# A nanobody against a Bacteroidota repeat protein

The target is a tetratricopeptide repeat domain protein from Bacteroidota, and the sequence shown may be just one domain of it.

Target sequence: MRELQQRVEAFPEDPFWPHALGLELMSQERWEEAEAAFREALRRDPRHHPTHYQLGILYEKLGREAEAIAILREGMHLAEDARDLALLRDFRSKLVLYLGLDES

The binder is a nanobody (VHH), numbered sequentially along its chain like the target, not by an antibody scheme.

Starting design: QVQLVESGGGLVQPRGSLRLSCAASGFTEKLIGMSWYRQAPGKEREMVSTILFIDGLTNYSDSVKGRFTISRDNAKNTVYLHMNSLKPEDTAVYYCNAYSKGSDPWGQGTQVTVSS

Structure prediction before any mutation:
């Protein structure tokens, strides 16, 4: 944990390290701290789609359905802007799998 | 607990290619990710590339983007650094570093020398 925190501080503009910290905190079931780390990643880069994906998982685990839907739809928008069909399918599949939604 | 062994270093000509390996052993189920770092003589150790194990996300320093690729062989608990288009500036000792829940072990390093 301390090594990840040191990297978050050493690379203050890179969303990668707060994202990695969020993953570790999620694995420890430290949900609020994980959300904060993922939000820091998005503050550094609002278009960091891997973090959108992980926040969707986190919000579903916490039963925060509206927030899960919102963040996953933002990820779909990023995929559409990038014209990345594989990424779009990943986000749509997550909505269907975890939230039982067939969104167009 | 987790032990790391690097291999694959050596002498290579400019624009050549080389593949480094970092094999992990021990309690590898606790690994979060692995990084390659390098240190040239008289310089600070710098991050080269990282791969996260949970989601496969990779990161690269600007100096190696487009030339180096990090990958993982899950079956062998091994991480590779594929180095292409090598330059004399890439000459360094390359270290692998793992992130685990209990420790952050380092390998002993492997020398890469790109002739000028």

The target's site is mostly helical, with nonpolar side chains such as F16, W17 and L23, polar or charged ones such as R7, H19 and E24, and loop residues such as D14. All structures and outcomes here reflect a computer's prediction of the interface, not laboratory measurements.

Each trial makes its changes in the current lead, the best nanobody so far, and is compared with it.

## Across the three CDR loops

Trial 1. What does T28V do in the binder's CDR1?

Result: The variant is a better predicted binder and becomes the current lead. Valine replaces threonine's hydroxyl with a methyl group, but neither residue touches the target consistently, so contacts do not explain the gain.

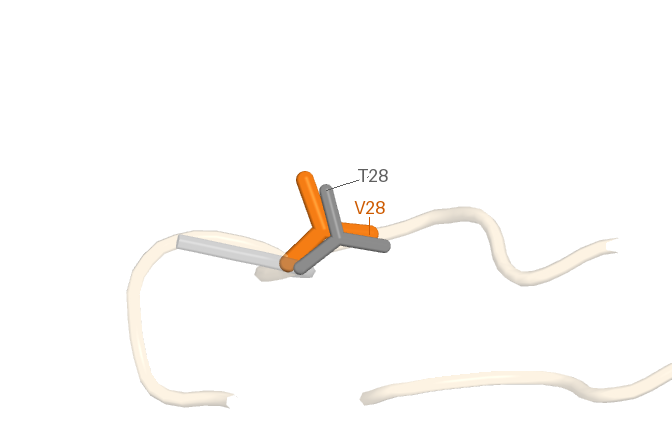
T28V is shown with the old side chain gray and the new one orange; target residues, blue in these close-ups, are too distant to be drawn. In every panel, a dashed line is a polar contact in that particular model; the discussion ignores those that don't recur across predictions.

Trial 2. How does L57M in CDR2 fare?

Result: It is predicted to destabilize the complex greatly and is dropped. The binder's L57 rests against target F16, H19 and P50, whereas the methionine variant cannot be placed reliably. A longer, more flexible chain may suit this spot less than a compact, branched one.

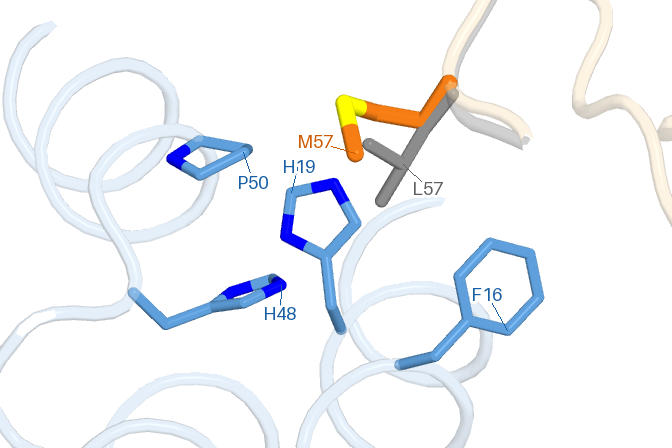
L57M is shown with target F16, H19, H48 and P50.

Trial 3. What follows from Y99L in CDR3?

Result: This design is predicted to bind far more tightly and takes over as the current lead. Tyrosine lies against target R7 and hydrogen-bonds to it. Leucine gives up that bond but touches target L4, R7 and W17, suggesting that a good nonpolar fit is worth more here.

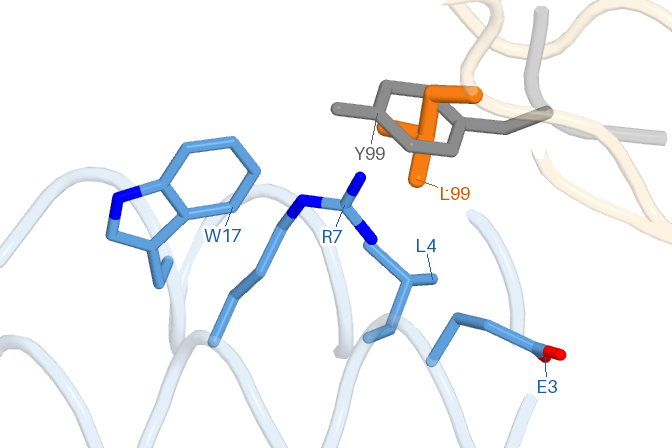
Y99L is shown with target E3, L4, R7 and W17.

## Position 55 and the surrounding loops

Trial 4. What is the effect of D55N in CDR2?

Result: The variant is far inferior by the score and is discarded. The binder's D55 hydrogen-bonds to target H19 and leans on L23. Asparagine keeps the bond but loses the L23 contact, and binder I32 leaves target E24. Since the two side chains are similar in size, the negative charge probably matters.

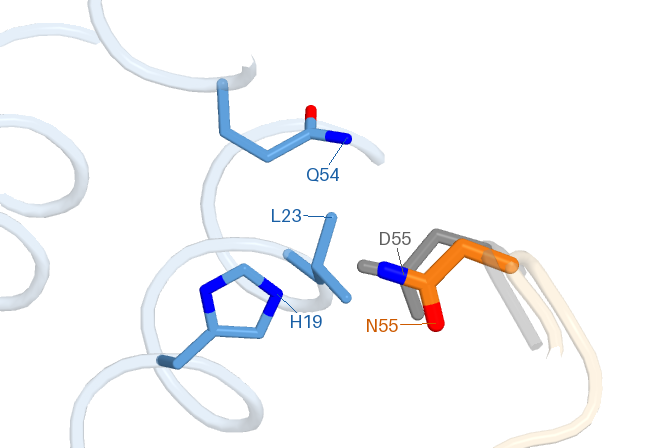
D55N is shown with target H19, L23 and Q54.

Trial 5. How does the design respond to M34I in CDR1?

Result: Predicted binding is essentially unchanged, and the current lead stays. Both side chains are hydrophobic and neither makes a lasting contact with the target, which fits the lack of effect.

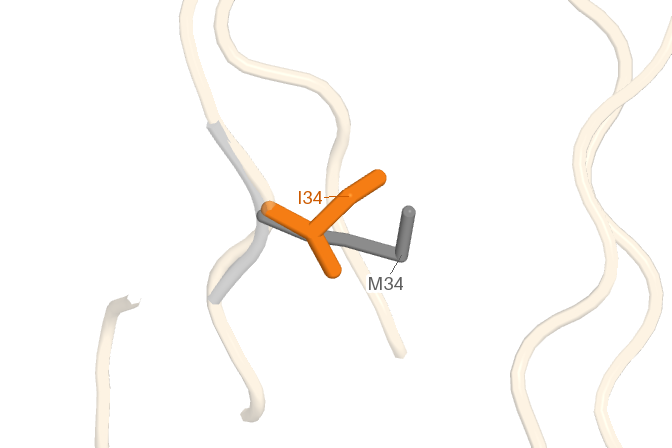
M34I is shown, with no target residue near enough to draw.

Trial 6. What happens with D55I in CDR2?

Result: It makes a much poorer predicted binder and is not kept. Aspartate contacts target H19 and L23, but with isoleucine no dependable binding arrangement emerges. A hydrocarbon side chain might seem to suit L23, yet it has neither a charge nor any way to hydrogen-bond to H19.

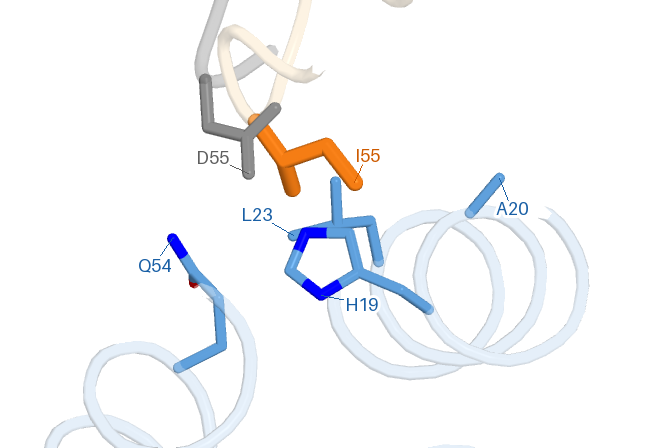
D55I is shown with target H19, A20, L23 and Q54, the variant overlaid on the earlier design's pose.

Trial 7. What do N59M in CDR2 and K101D in CDR3 do together?

Result: The pair is predicted to bind more weakly, so both are dropped. Methionine keeps N59's contact with target F16 but loses its hydrogen bond to D14. K101 lies against target E24; aspartate hydrogen-bonds to the backbone of target M1 but puts a negative charge near the acidic E24. Binder M47 also gains contact with target W17. The lost bond or the repulsion could be responsible, and this trial cannot separate them.

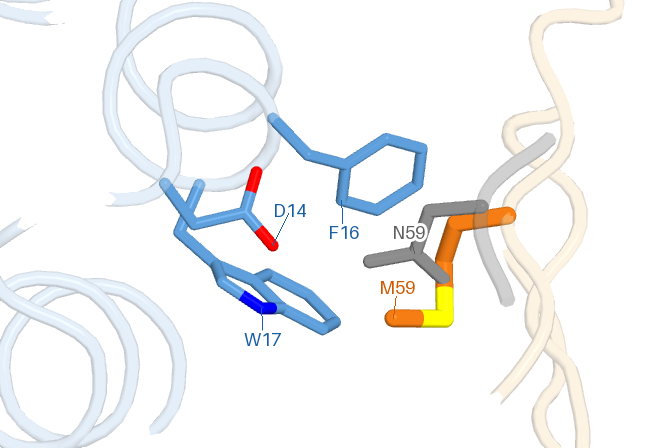
N59M is shown with target D14, F16 and W17.

Trial 8. How does D55Y in CDR2 compare?

Result: A large destabilization of the complex is predicted, and the current lead stands. Tyrosine keeps contact with target L23, but trades aspartate's H19 bond for packing and a hydrogen bond with E24. Binder G102 gains a backbone hydrogen bond to target E3, while binder I32 and I54 lose target E24 and L23, respectively. The bulky ring appears to rearrange the interface at a net cost.

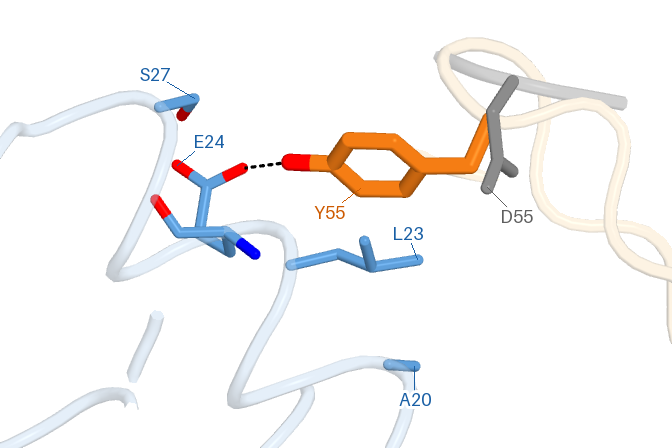
D55Y is shown with target A20, L23, E24 and S27, the old binder overlaid on the new pose.

## Around the target's F16 and W17

Trial 9. What comes of L57V in CDR2?

Result: The two designs are about level by the score, so leucine stays. Valine touches the same target residues, F16, H19 and P50, although binder D55 slips off target L23. Taken with L57M, this suggests that the position accepts a smaller branched side chain more readily than a long, unbranched one.

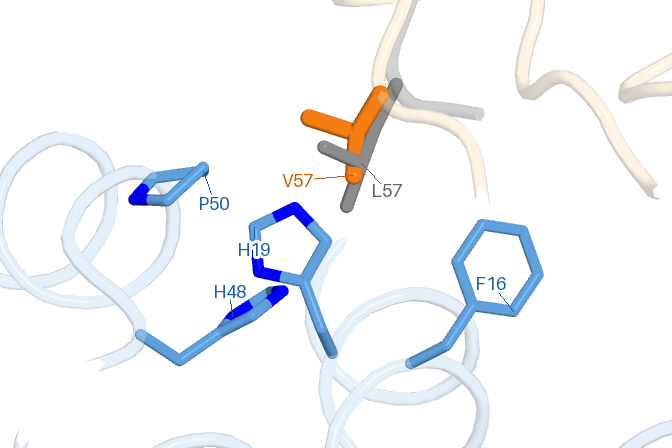
L57V is shown with target F16, H19, H48 and P50.

Trial 10. What does L99Q do in CDR3?

Result: The variant is predicted to bind far more weakly and is set aside. Of leucine's contacts with target L4, R7 and W17, glutamine retains only R7. Like the earlier tyrosine, it carries a polar group and misses L4, supporting the inference that this patch prefers an aliphatic side chain.

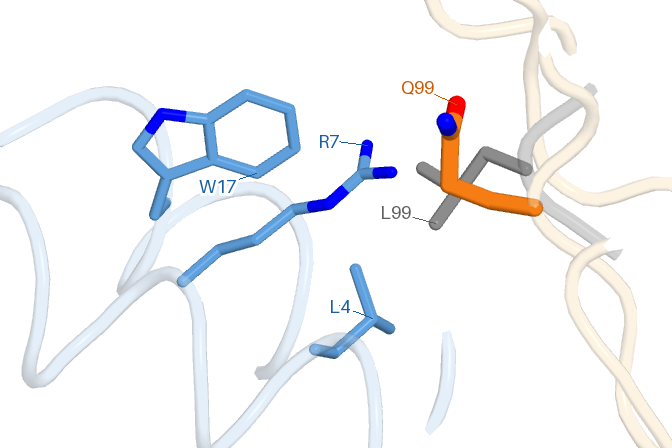
L99Q is shown with target L4, R7 and W17.

Trial 11. How does N59I in CDR2 turn out?

Result: By the score it is greatly inferior, and asparagine stays. Isoleucine still touches target F16 but cannot hydrogen-bond to D14. Methionine lost the same bond, so a nonpolar group beside that carboxylate is a likely liability, though only this trial tests the position alone.

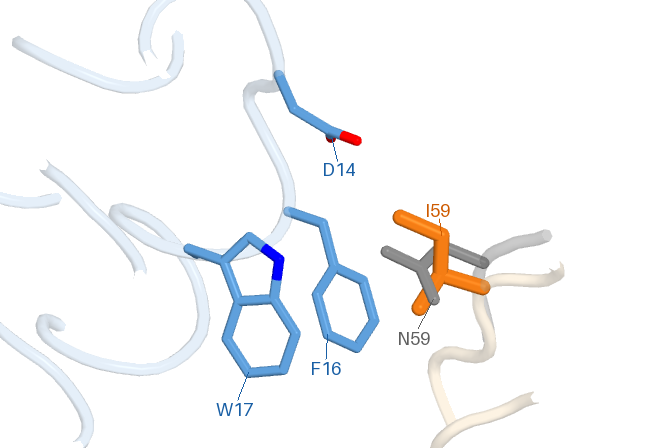
N59I is shown with target D14, F16 and W17.

Trial 12. What is the joint effect of G33A in CDR1 and I54A in CDR2?

Result: Together they are predicted to stabilize the complex, and both enter the current lead. G33 has no stable target contact, whereas alanine's methyl group reaches target W17. A54 still touches target L23, as the larger isoleucine did. A close approach between the like charges of binder D104 and target E3 also disappears. Any of these could help, so neither change gets the credit alone.

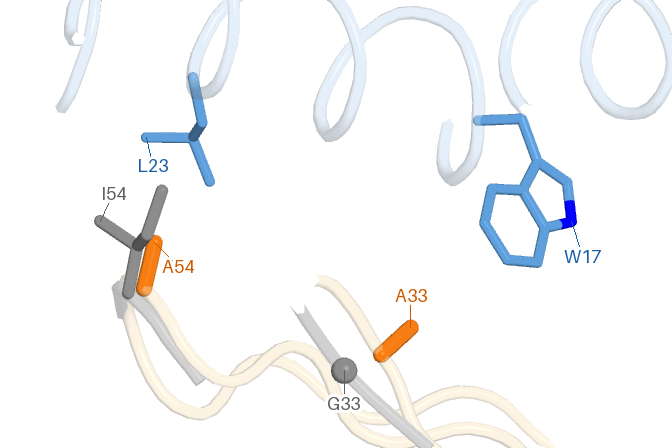
I54A and G33A are shown with target W17 and L23.

Trial 13. What happens with T50V in CDR2?

Result: The variant is about as good a predicted binder as the current lead, which keeps threonine. The two similarly shaped side chains both sit against target F16 and W17, so the hydroxyl seems dispensable.

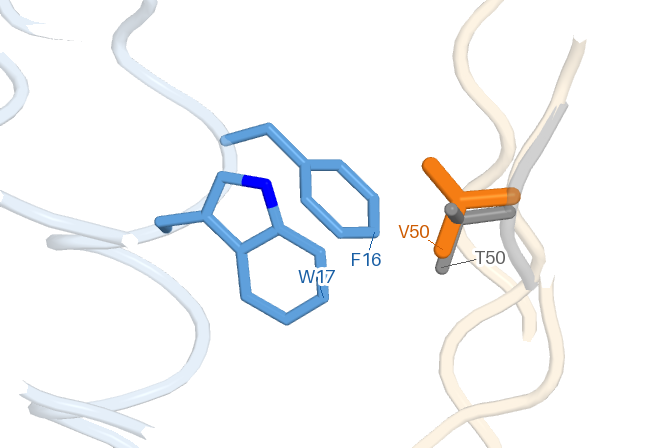
T50V is shown with target F16 and W17.

## CDR2 and its CDR1 neighbor

Trial 14. How do A33Y in CDR1 and D55E in CDR2 fare as a pair?

Result: Predicted binding is much weaker, and neither change is carried forward. Y33 keeps alanine's contact with target W17, reaches L4 and hydrogen-bonds to R7. E55 retains aspartate's H19 bond and L23 contact, adding packing on target H19 and a bond to Q54. However, binder A54 loses target L23 and binder L99 loses target R7. The larger side chains may displace their neighbors, but which is at fault remains unresolved.

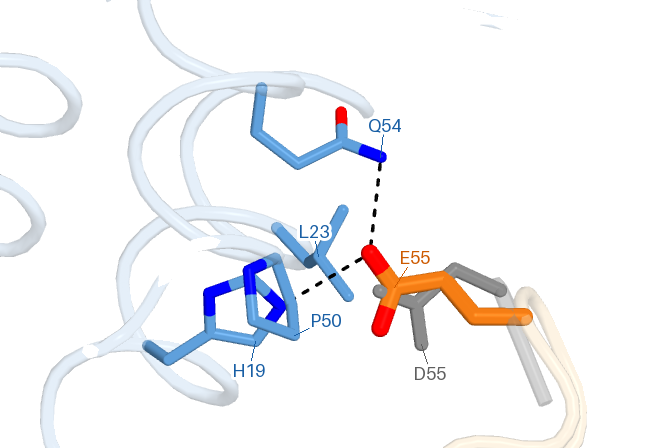
D55E is shown with target H19, L23, P50 and Q54.

Trial 15. What does T58F do in CDR2?

Result: The predicted stability of the complex hardly moves, and the change is not adopted. Threonine and phenylalanine each only graze target F16, so the added ring apparently finds little to engage.

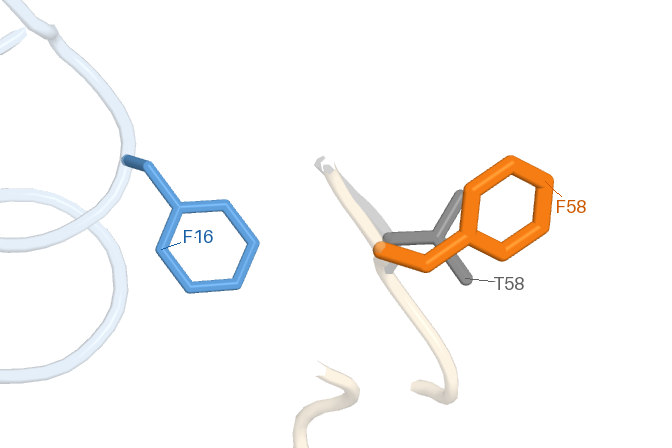
T58F is shown with target F16.

Trial 16. What follows from T50S and T58G together in CDR2?

Result: The pair is roughly equal by the score, leaving the current lead in place. Serine preserves T50's contacts with target F16 and W17, and glycine brushes F16 as lightly as T58 does. Both positions appear to tolerate smaller residues.

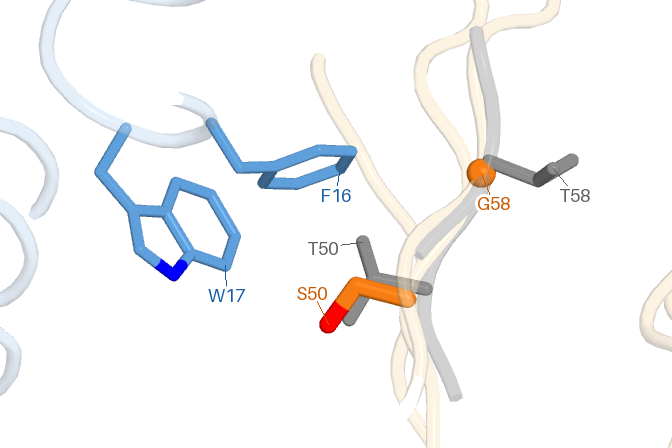
T50S and T58G are shown with target F16 and W17.

## The assembled interface

The best design overall comes from trial 12 and carries T28V, G33A, I54A and Y99L. It is a far better predicted binder than the start, and its interface is modelled with confidence.

Final design: QVQLVESGGGLVQPRGSLRLSCAASGFVEKLIAMSWYRQAPGKEREMVSTILFADGLTNYSDSVKGRFTISRDNAKNTVYLHMNSLKPEDTAVYYCNALSKGSDPWGQGTQVTVSS

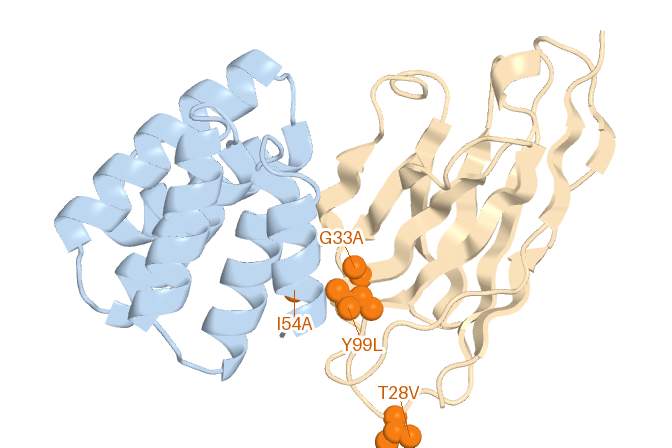
The final complex is shown with the target pale blue, the binder pale orange and side chains that differ from the start as orange spheres.

The predictions favor compact packing combined with specific polar contacts. Binder position 99 does best with leucine, facing target L4 and R7. Position 57 suits leucine or valine against target F16, H19 and P50. Position 50 accepts threonine, valine or serine against target F16 and W17, while position 58 is permissive. Alanines at 33 and 54, beside target W17 and L23, are favored as a pair.

On the polar side, the predictions favor keeping binder D55 for target H19 and binder N59 for target D14. Other modelled contacts go untested: binder K30 forms a salt bridge with target E24 and a hydrogen bond to S27, and binder I32 and L52 pack on target E24 and F16/A20, respectively. Binder N97 and D104 engage target R7 through a hydrogen bond and a salt bridge.

The predictions argue against uncharged replacements at binder position 55, methionine at 57, nonpolar residues at 59, and glutamine or tyrosine at 99. An acid at 101 and enlargement at 33 and 55 are also suspect, though tested only in pairs. Extra contacts deserve caution when they come at the expense of existing ones.